The site on UPF0235 protein SAMN02745702_02688, from Desulfovibrionaceae, posed a problem of mixed chemistry. Its strands presented aromatic and aliphatic side chains among acids and bases, so a binder had to cover nonpolar surface while accommodating the charges beside it.

Target sequence: MPLPEYAKQHDSEHWTLDVWVQPGAKKSQVEGLHDGCLKIRLMAPAVENKANKALVAFIAKELSLKKNKVQIFRGEKNRRKTVMVEAGAEPSWPV

Starting nanobody (VHH): QVQLQESGGGLEQPGGSLRLSCATSGVIDGILRIGWYRQAPGKQRELVATFIILSNIKYADFVEGRFTISRDNAKNTVYLQMNGLRPEDTAVYYCHASILDEETNDLKDYWGQGTQVTVSS

Here is the predicted structure of the unmutated complex.
Amino acid sequence: MPLPEYAKQHDSEHWTLDVWVQPGAKKSQVEGLHDGCLKIRLMAPAVENKANKALVAFIAKELSLKKNKVQIFRGEKNRRKTVMVEAGAEPSWPV
Amino acid sequence: QVQLQESGGGLEQPGGSLRLSCATSGVIDGILRIGWYRQAPGKQRELVATFIILSNIKYADFVEGRFTISRDNAKNTVYLQMNGLRPEDTAVYYCHASILDEETNDLKDYWGQGTQVTVSS
């Protein structure tokens, strides 16, 4: 099956997700797509380190991965981020 | 632009040691893999050791615990410590990186020019 627009596979264990992150939400949730990115609202203050940690934890939970298998690859200071995940099989994509 | 510059090669005796260095052009984000390949005369280029993102390391079987890859992120440098050198380790050693293109997120491979390691027989 083709990958979602926001996801790419780079080898047997590594995928990236392009995400659009909006901090300061009442609840963390996936909100569909934004410009080809997975749009995520985060229940976290708009403080760079806290929002980034919340994003990693949220994605790990959504994909059923341990936190140490998820890393922000690019855009740590931007709303548009590239997140790398390591998994033994293709993750279940939320949309 | 990504540039990789190797150093530390040379001539050594069997059982000796060398430390190879690979300086990067200061690009530290987007790297999926960074490490070392080698090519002996008449042979194809082969993996020696590489970091893979999330602190994974892979060594080729022929390394047999003799080589150690390490990195210094403050200096943007990757090292290969080579101990217990053998004549069959004679080769040009290349630094290699696989890096996501910022616009497409496709992987691109980057290679240094290589550094010669020669182990006398």

All structures and binding changes here were computational predictions, not observations. Numbering is sequential along each chain, not by an antibody scheme. Each variant was made from, and compared with, the incumbent, the best design up to that point.

The first variant combined I52L in CDR2 with T104S in CDR3, and its predicted hold on the target was looser. Binder Ile52 had only grazed target His14, while binder Thr104 had made a backbone hydrogen bond to target Lys8. The variant could not be placed reliably, leaving the fate of both contacts unknown.

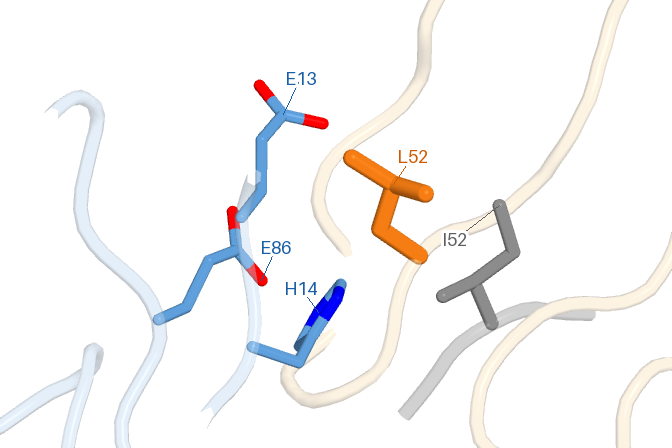
I52L near target Glu13, His14 and Glu86, with the old side chain gray, the new one orange and target residues blue. In every panel, a dashed line is a polar contact in that particular model; the text counts only contacts that most of the models share.

Computationally, the binder carrying I31G and I52T bound less well than the incumbent. The two isoleucines had merely brushed target Phe73 and His14, respectively, and no dependable complex emerged without them. They may have supported the binder's own loops, but such faint contacts did not explain the loss.

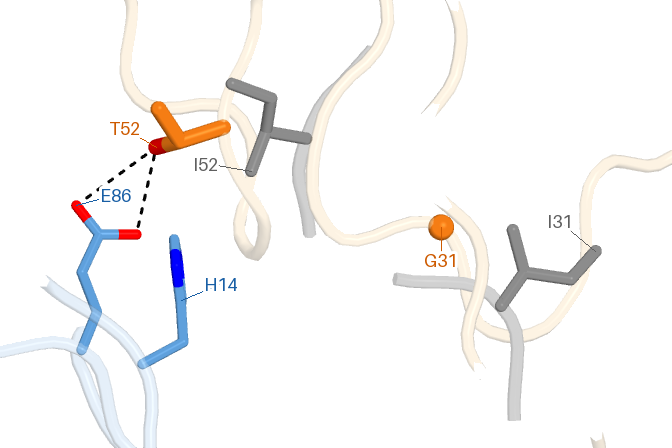
I52T and I31G, with target His14 and Glu86.

I31T with L100D probably impaired binding severely. Binder Ile31 had been peripheral, but Leu100 in CDR3 had rested against target His10 and Phe73, its backbone hydrogen-bonded to target Arg74. No credible pose resulted. A carboxylate is costly to bury against an aromatic ring, which made L100D the likelier, though unproven, cause.

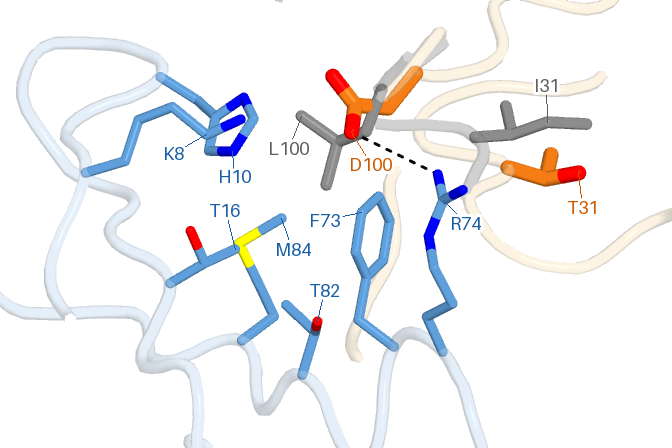
L100D and I31T, with target residues including His10, Phe73 and Arg74.

With I31V and D106Y, predicted affinity was about maintained. Binder Val31 skimmed target Phe73 as isoleucine had, and Tyr106 lay against target Lys8 in place of the aspartate's salt bridge. The binder also lost Leu32's contact with target Met84 and Thr104's bond to Lys8, while its Asp29 gained a salt bridge to target Arg74. These changes may have offset one another, and the starting design remained the incumbent.

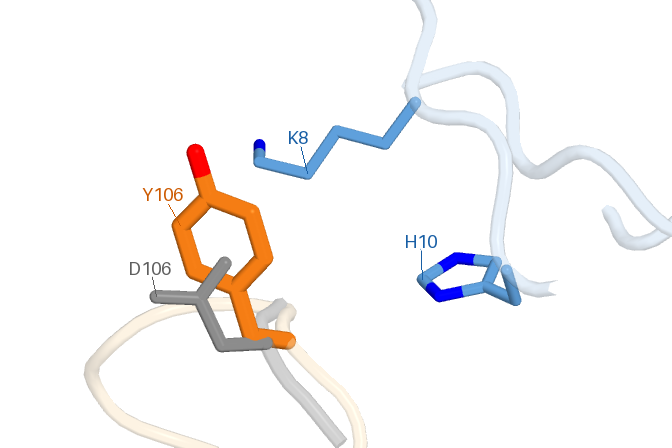
D106Y, with target Lys8 and His10.

N56I with L100R made the modelled hold much looser. Binder Asn56 had hydrogen-bonded to target Glu86, which an isoleucine side chain cannot do. Arginine at binder position 100 put a positive charge where leucine had covered target Phe73, close to target Arg74. Either could have done the damage, and the complex was too uncertain to tell.

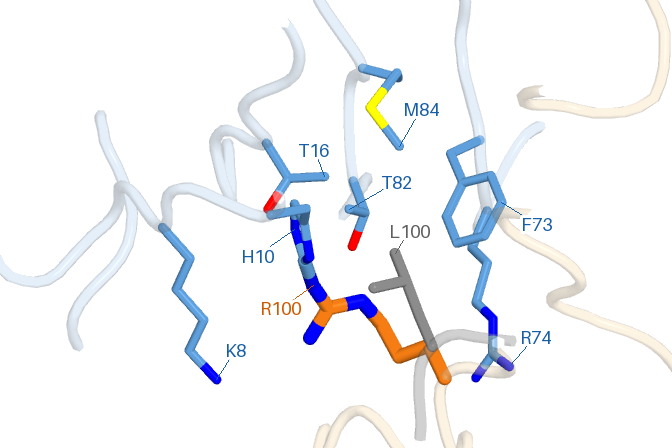
L100R, with target residues including His10, Phe73 and Arg74.

The binder carrying I52L alone compared unfavorably with the incumbent in computed binding. Isoleucine's marginal contact with target His14 gave way to an unresolved pose, showing that this mutation could hurt without T104S. Since leucine is equally nonpolar, the position seemed sensitive to side-chain shape.

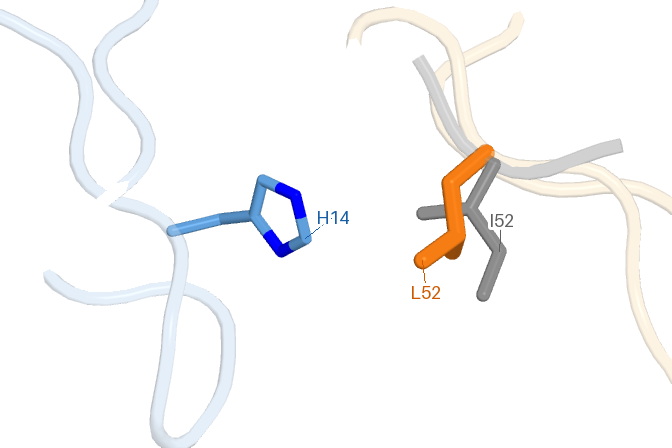
I52L beside target His14.

G30R with I52T probably weakened binding greatly. Binder Gly30 had sat at the edge of target Phe73 and Arg74, and Ile52 at the edge of target His14. The variant had no trustworthy placement. Its deficit exceeded that of the earlier I52T pair, hinting that a bulky cation near Arg74, or the loss of glycine's flexibility, added a penalty.

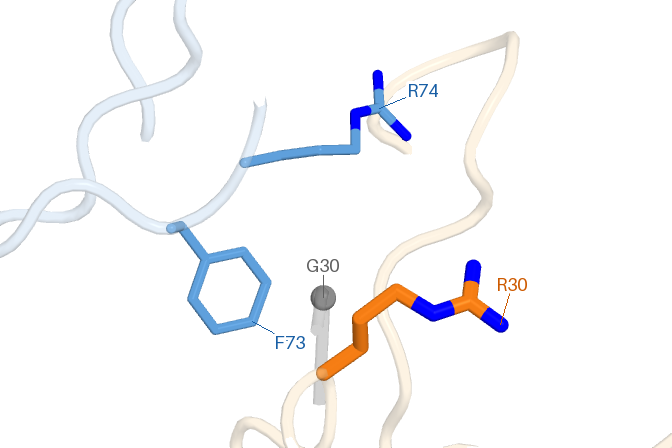
G30R, with target Phe73 and Arg74.

For L54V, predicted affinity improved, and this variant became the incumbent. Binder Leu54 had lain against target Lys69, Gln71 and Glu86, whereas valine only brushed Gln71. Binder Ile53 also lost touch with target Met84, but Asp29 gained a salt bridge to target Arg74 and Asn105 a hydrogen bond to target Thr82. The smaller side chain may have let the binder settle differently, with the benefit arising elsewhere.

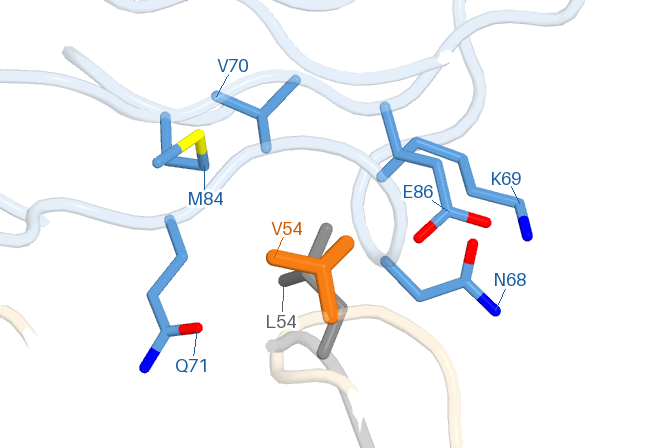
L54V, with target residues including Lys69, Gln71 and Glu86.

I53W with L107F tightened the predicted hold greatly, and both were carried forward. Binder Ile53 had leaned on target Phe73. Tryptophan spread across target His14, Lys69, Val70, Gln71, Phe73, Met84, Val85 and Glu86, with a hydrogen bond to Gln71 and a backbone hydrogen bond to His14. Binder Leu107 had scarcely reached target His10, while phenylalanine covered His10, Phe73 and Met84.

Around them, binder Val54 gained a backbone bond to target Glu86, and binder Leu100 traded target His10 for Arg74 and Thr82. The binder's Asp29 salt bridge and Leu32's contact with target Met84 disappeared. The broad rings plausibly covered surface that the aliphatic side chains had left open, though their separate contributions were unknown.

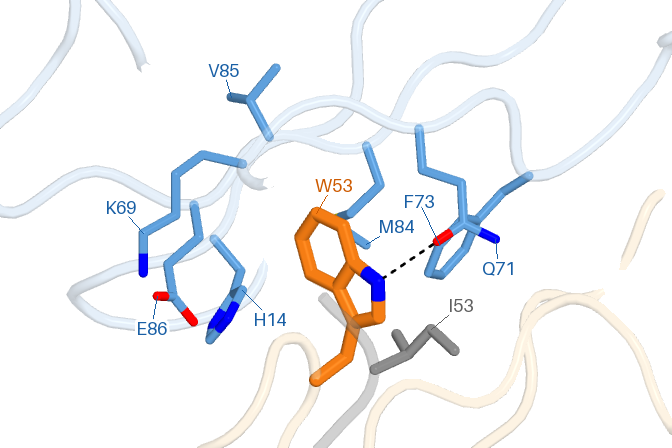
I53W, with target residues including His14, Gln71, Phe73 and Met84.

In the calculations, the binder with E102Y and D106Y bound less well than the incumbent. Binder Glu102 and Asp106 had formed salt bridges with target Arg74 and Lys8, respectively. The tyrosines stayed against those partners, Tyr102 with a backbone hydrogen bond, but could not pair their charges. D106Y had been tolerated in an earlier pairing, so the cost may have come from E102Y or from removing both acids together.

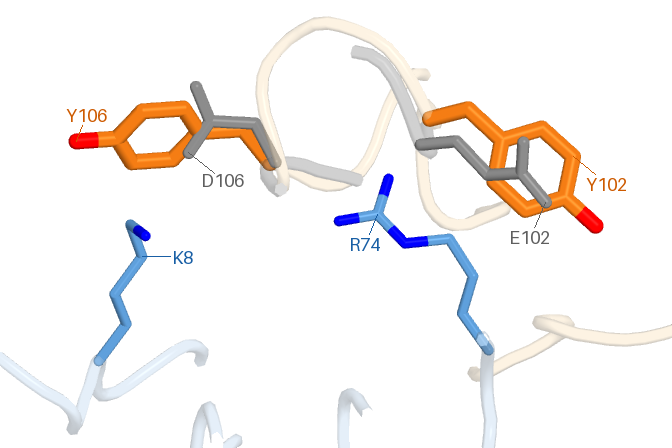
E102Y and D106Y, with target Lys8 and Arg74.

L32E with I99L was expected to impair binding badly. Binder Leu32 had rested on target His14, and Ile99 had just reached target Arg74. No convincing complex was found. Glutamate would have replaced a nonpolar contact with a charge near target Asp11, a plausible liability, although I99L could also have disturbed CDR3.

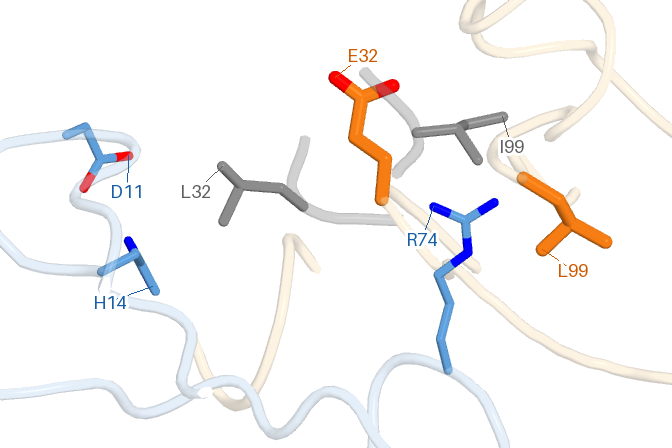
L32E and I99L, with target Asp11, His14 and Arg74.

Under R33K and D106E, computed affinity worsened. Binder Arg33 had formed a salt bridge with target Asp11, which lysine hardly reached. Binder Glu106 kept the aspartate's bridge to target Lys8, but Glu102 lost its bridge to target Arg74. Both mutations preserved charge, so reach and geometry seemed to matter.

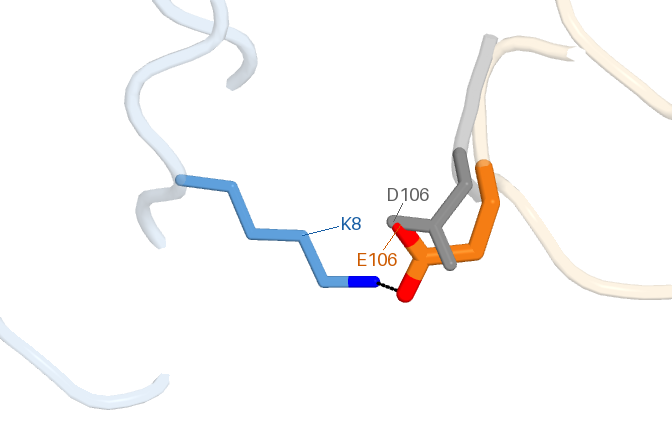
D106E beside target Lys8.

D29S with D101S gave a tighter predicted hold, making this variant the incumbent. Binder Asp29 had made a backbone hydrogen bond to target Arg74, and serine bonded instead to the backbone of target Phe73. Binder Asp101 had lacked a steady partner, whereas Ser101 bonded to Arg74 through its backbone. Binder Thr104 and Asn105 also gained hydrogen bonds to that arginine, while Leu100's backbone bond and Glu102's contacts with it, including the salt bridge, vanished. Shedding acids that had no salt bridge to the target perhaps let the loops reorganize around Arg74.

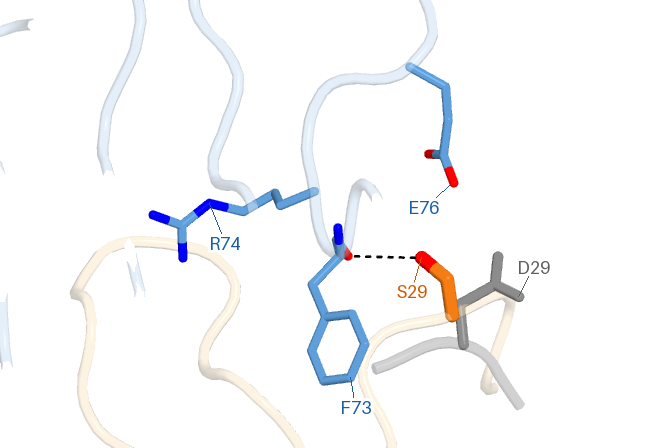
D29S, with target Phe73, Arg74 and Glu76.

The binder carrying S101A was computed to bind comparably to the incumbent, and the mutation was not adopted. Alanine retained serine's backbone hydrogen bond to target Arg74, suggesting that the hydroxyl contributed little.

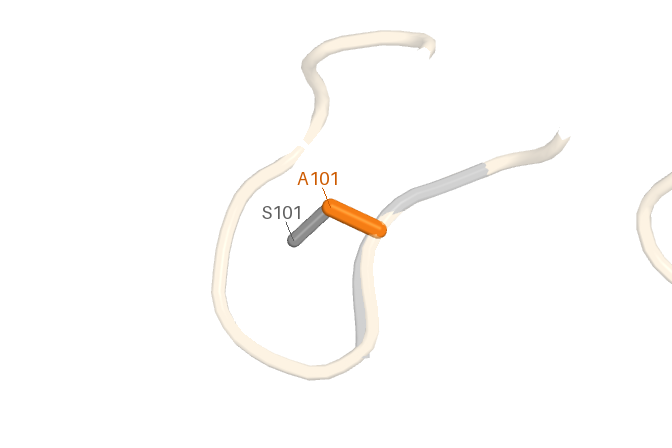
S101A, with no target residue close enough to be drawn.

S29T with F107H probably cost a great deal of binding. Binder Thr29 lost serine's bond to the backbone of target Phe73 and only grazed target Arg74. Binder His107 met and hydrogen-bonded to target His10, but gave up phenylalanine's contacts with Phe73 and Met84.

The pose shifted. Binder Trp53 lost its backbone bond to target His14 and its contact with Lys69, binder Leu32 moved from target His14 to His10 and Met84, and binder Leu100 regained its bond to target Arg74. A smaller, polar ring may have anchored CDR3 poorly, but S29T could have shared the blame.

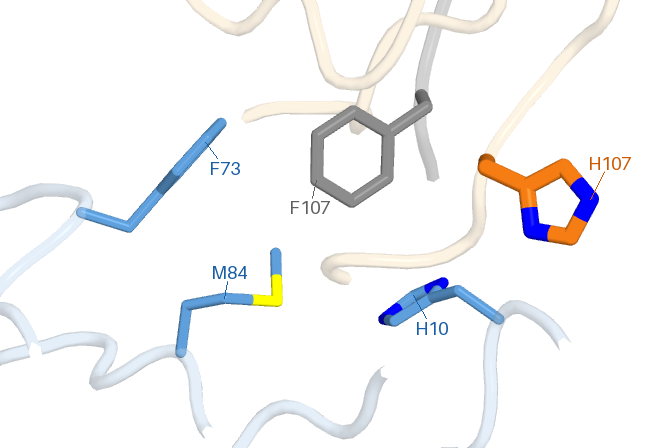
F107H, with target His10, Phe73 and Met84.

With L100I and N105R, predicted affinity fell sharply. Binder Ile100 kept leucine's contacts with target Arg74 and Thr82 and added a backbone bond to Arg74, but left Phe73. Binder Asn105 had hydrogen-bonded to target Asp18 and Arg74 and, through its backbone, to Lys8. Arginine replaced these with a bond to target Thr82 and brought its charge close to target Arg80. Binder Ser101 and Thr104 lost their bonds to Arg74, although Glu102 recovered its contact and salt bridge there. Repulsion and a broken hydrogen-bond network were plausible causes, as was the lost aromatic contact.

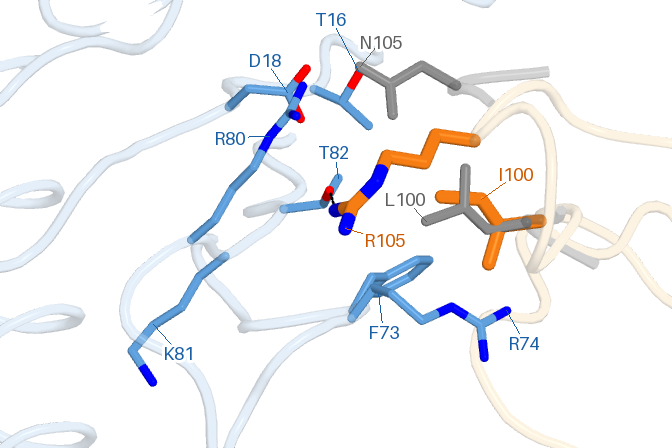
N105R and L100I, with target residues including Asp18, Phe73, Arg74 and Arg80.

F107K loosened the modelled hold drastically. Binder Phe107 had covered target His10, Phe73 and Met84, and with lysine there the binder found no reliable placement. This single mutation supported the inference that the patch needed a nonpolar partner and took poorly to a flexible, charged one.

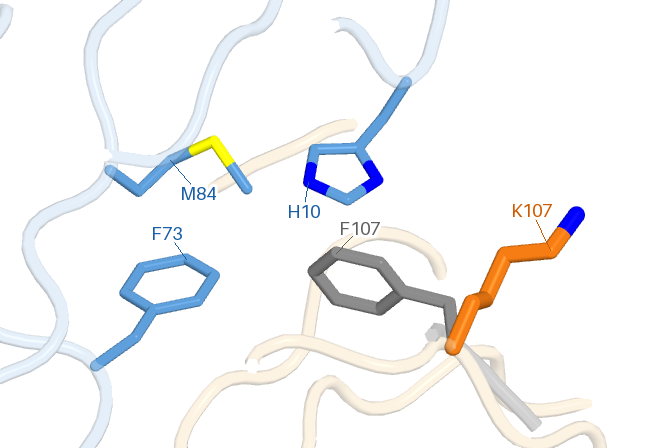
F107K laid onto the earlier design's pose, with target His10, Phe73 and Met84.

The best design overall carried D29S, I53W, L54V, D101S and L107F. It was predicted to bind far better than the starting nanobody, with a confidently modelled interface.

Final sequence: QVQLQESGGGLEQPGGSLRLSCATSGVISGILRIGWYRQAPGKQRELVATFIWVSNIKYADFVEGRFTISRDNAKNTVYLQMNGLRPEDTAVYYCHASILSEETNDFKDYWGQGTQVTVSS

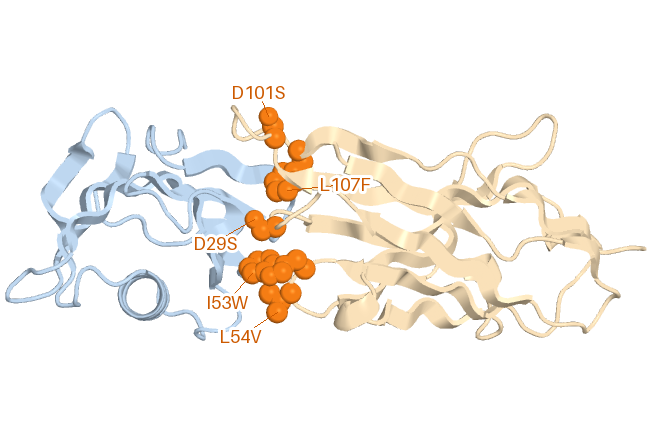
The whole final complex, with the target pale blue, the binder pale orange and side chains that differ from the start as orange spheres.

Overall, the predictions favored large aromatic side chains flanking target Phe73 and Met84, with binder Trp53 extending toward target His14 and Gln71 and binder Phe107 toward target His10. Leucines at binder positions 32 and 100 completed the nonpolar cover, and valine was preferred to leucine at 54. At the polar margins, the favored design paired binder Arg33 with target Asp11, Asp106 with target Lys8, Asn56 with target Glu86 and Asn105 with target Asp18. Target Arg74 was held by hydrogen bonds from CDR3, with serine or alanine serving at binder position 101, while binder Ser29 bonded to the neighboring Phe73 backbone.

The predictions argued most directly against lysine at binder position 107 and leucine at 52. On the weaker evidence of paired mutations, they also disfavored charge at binder positions 32 and 100, histidine at 107, and arginine at 30 or 105, near the target's own arginines.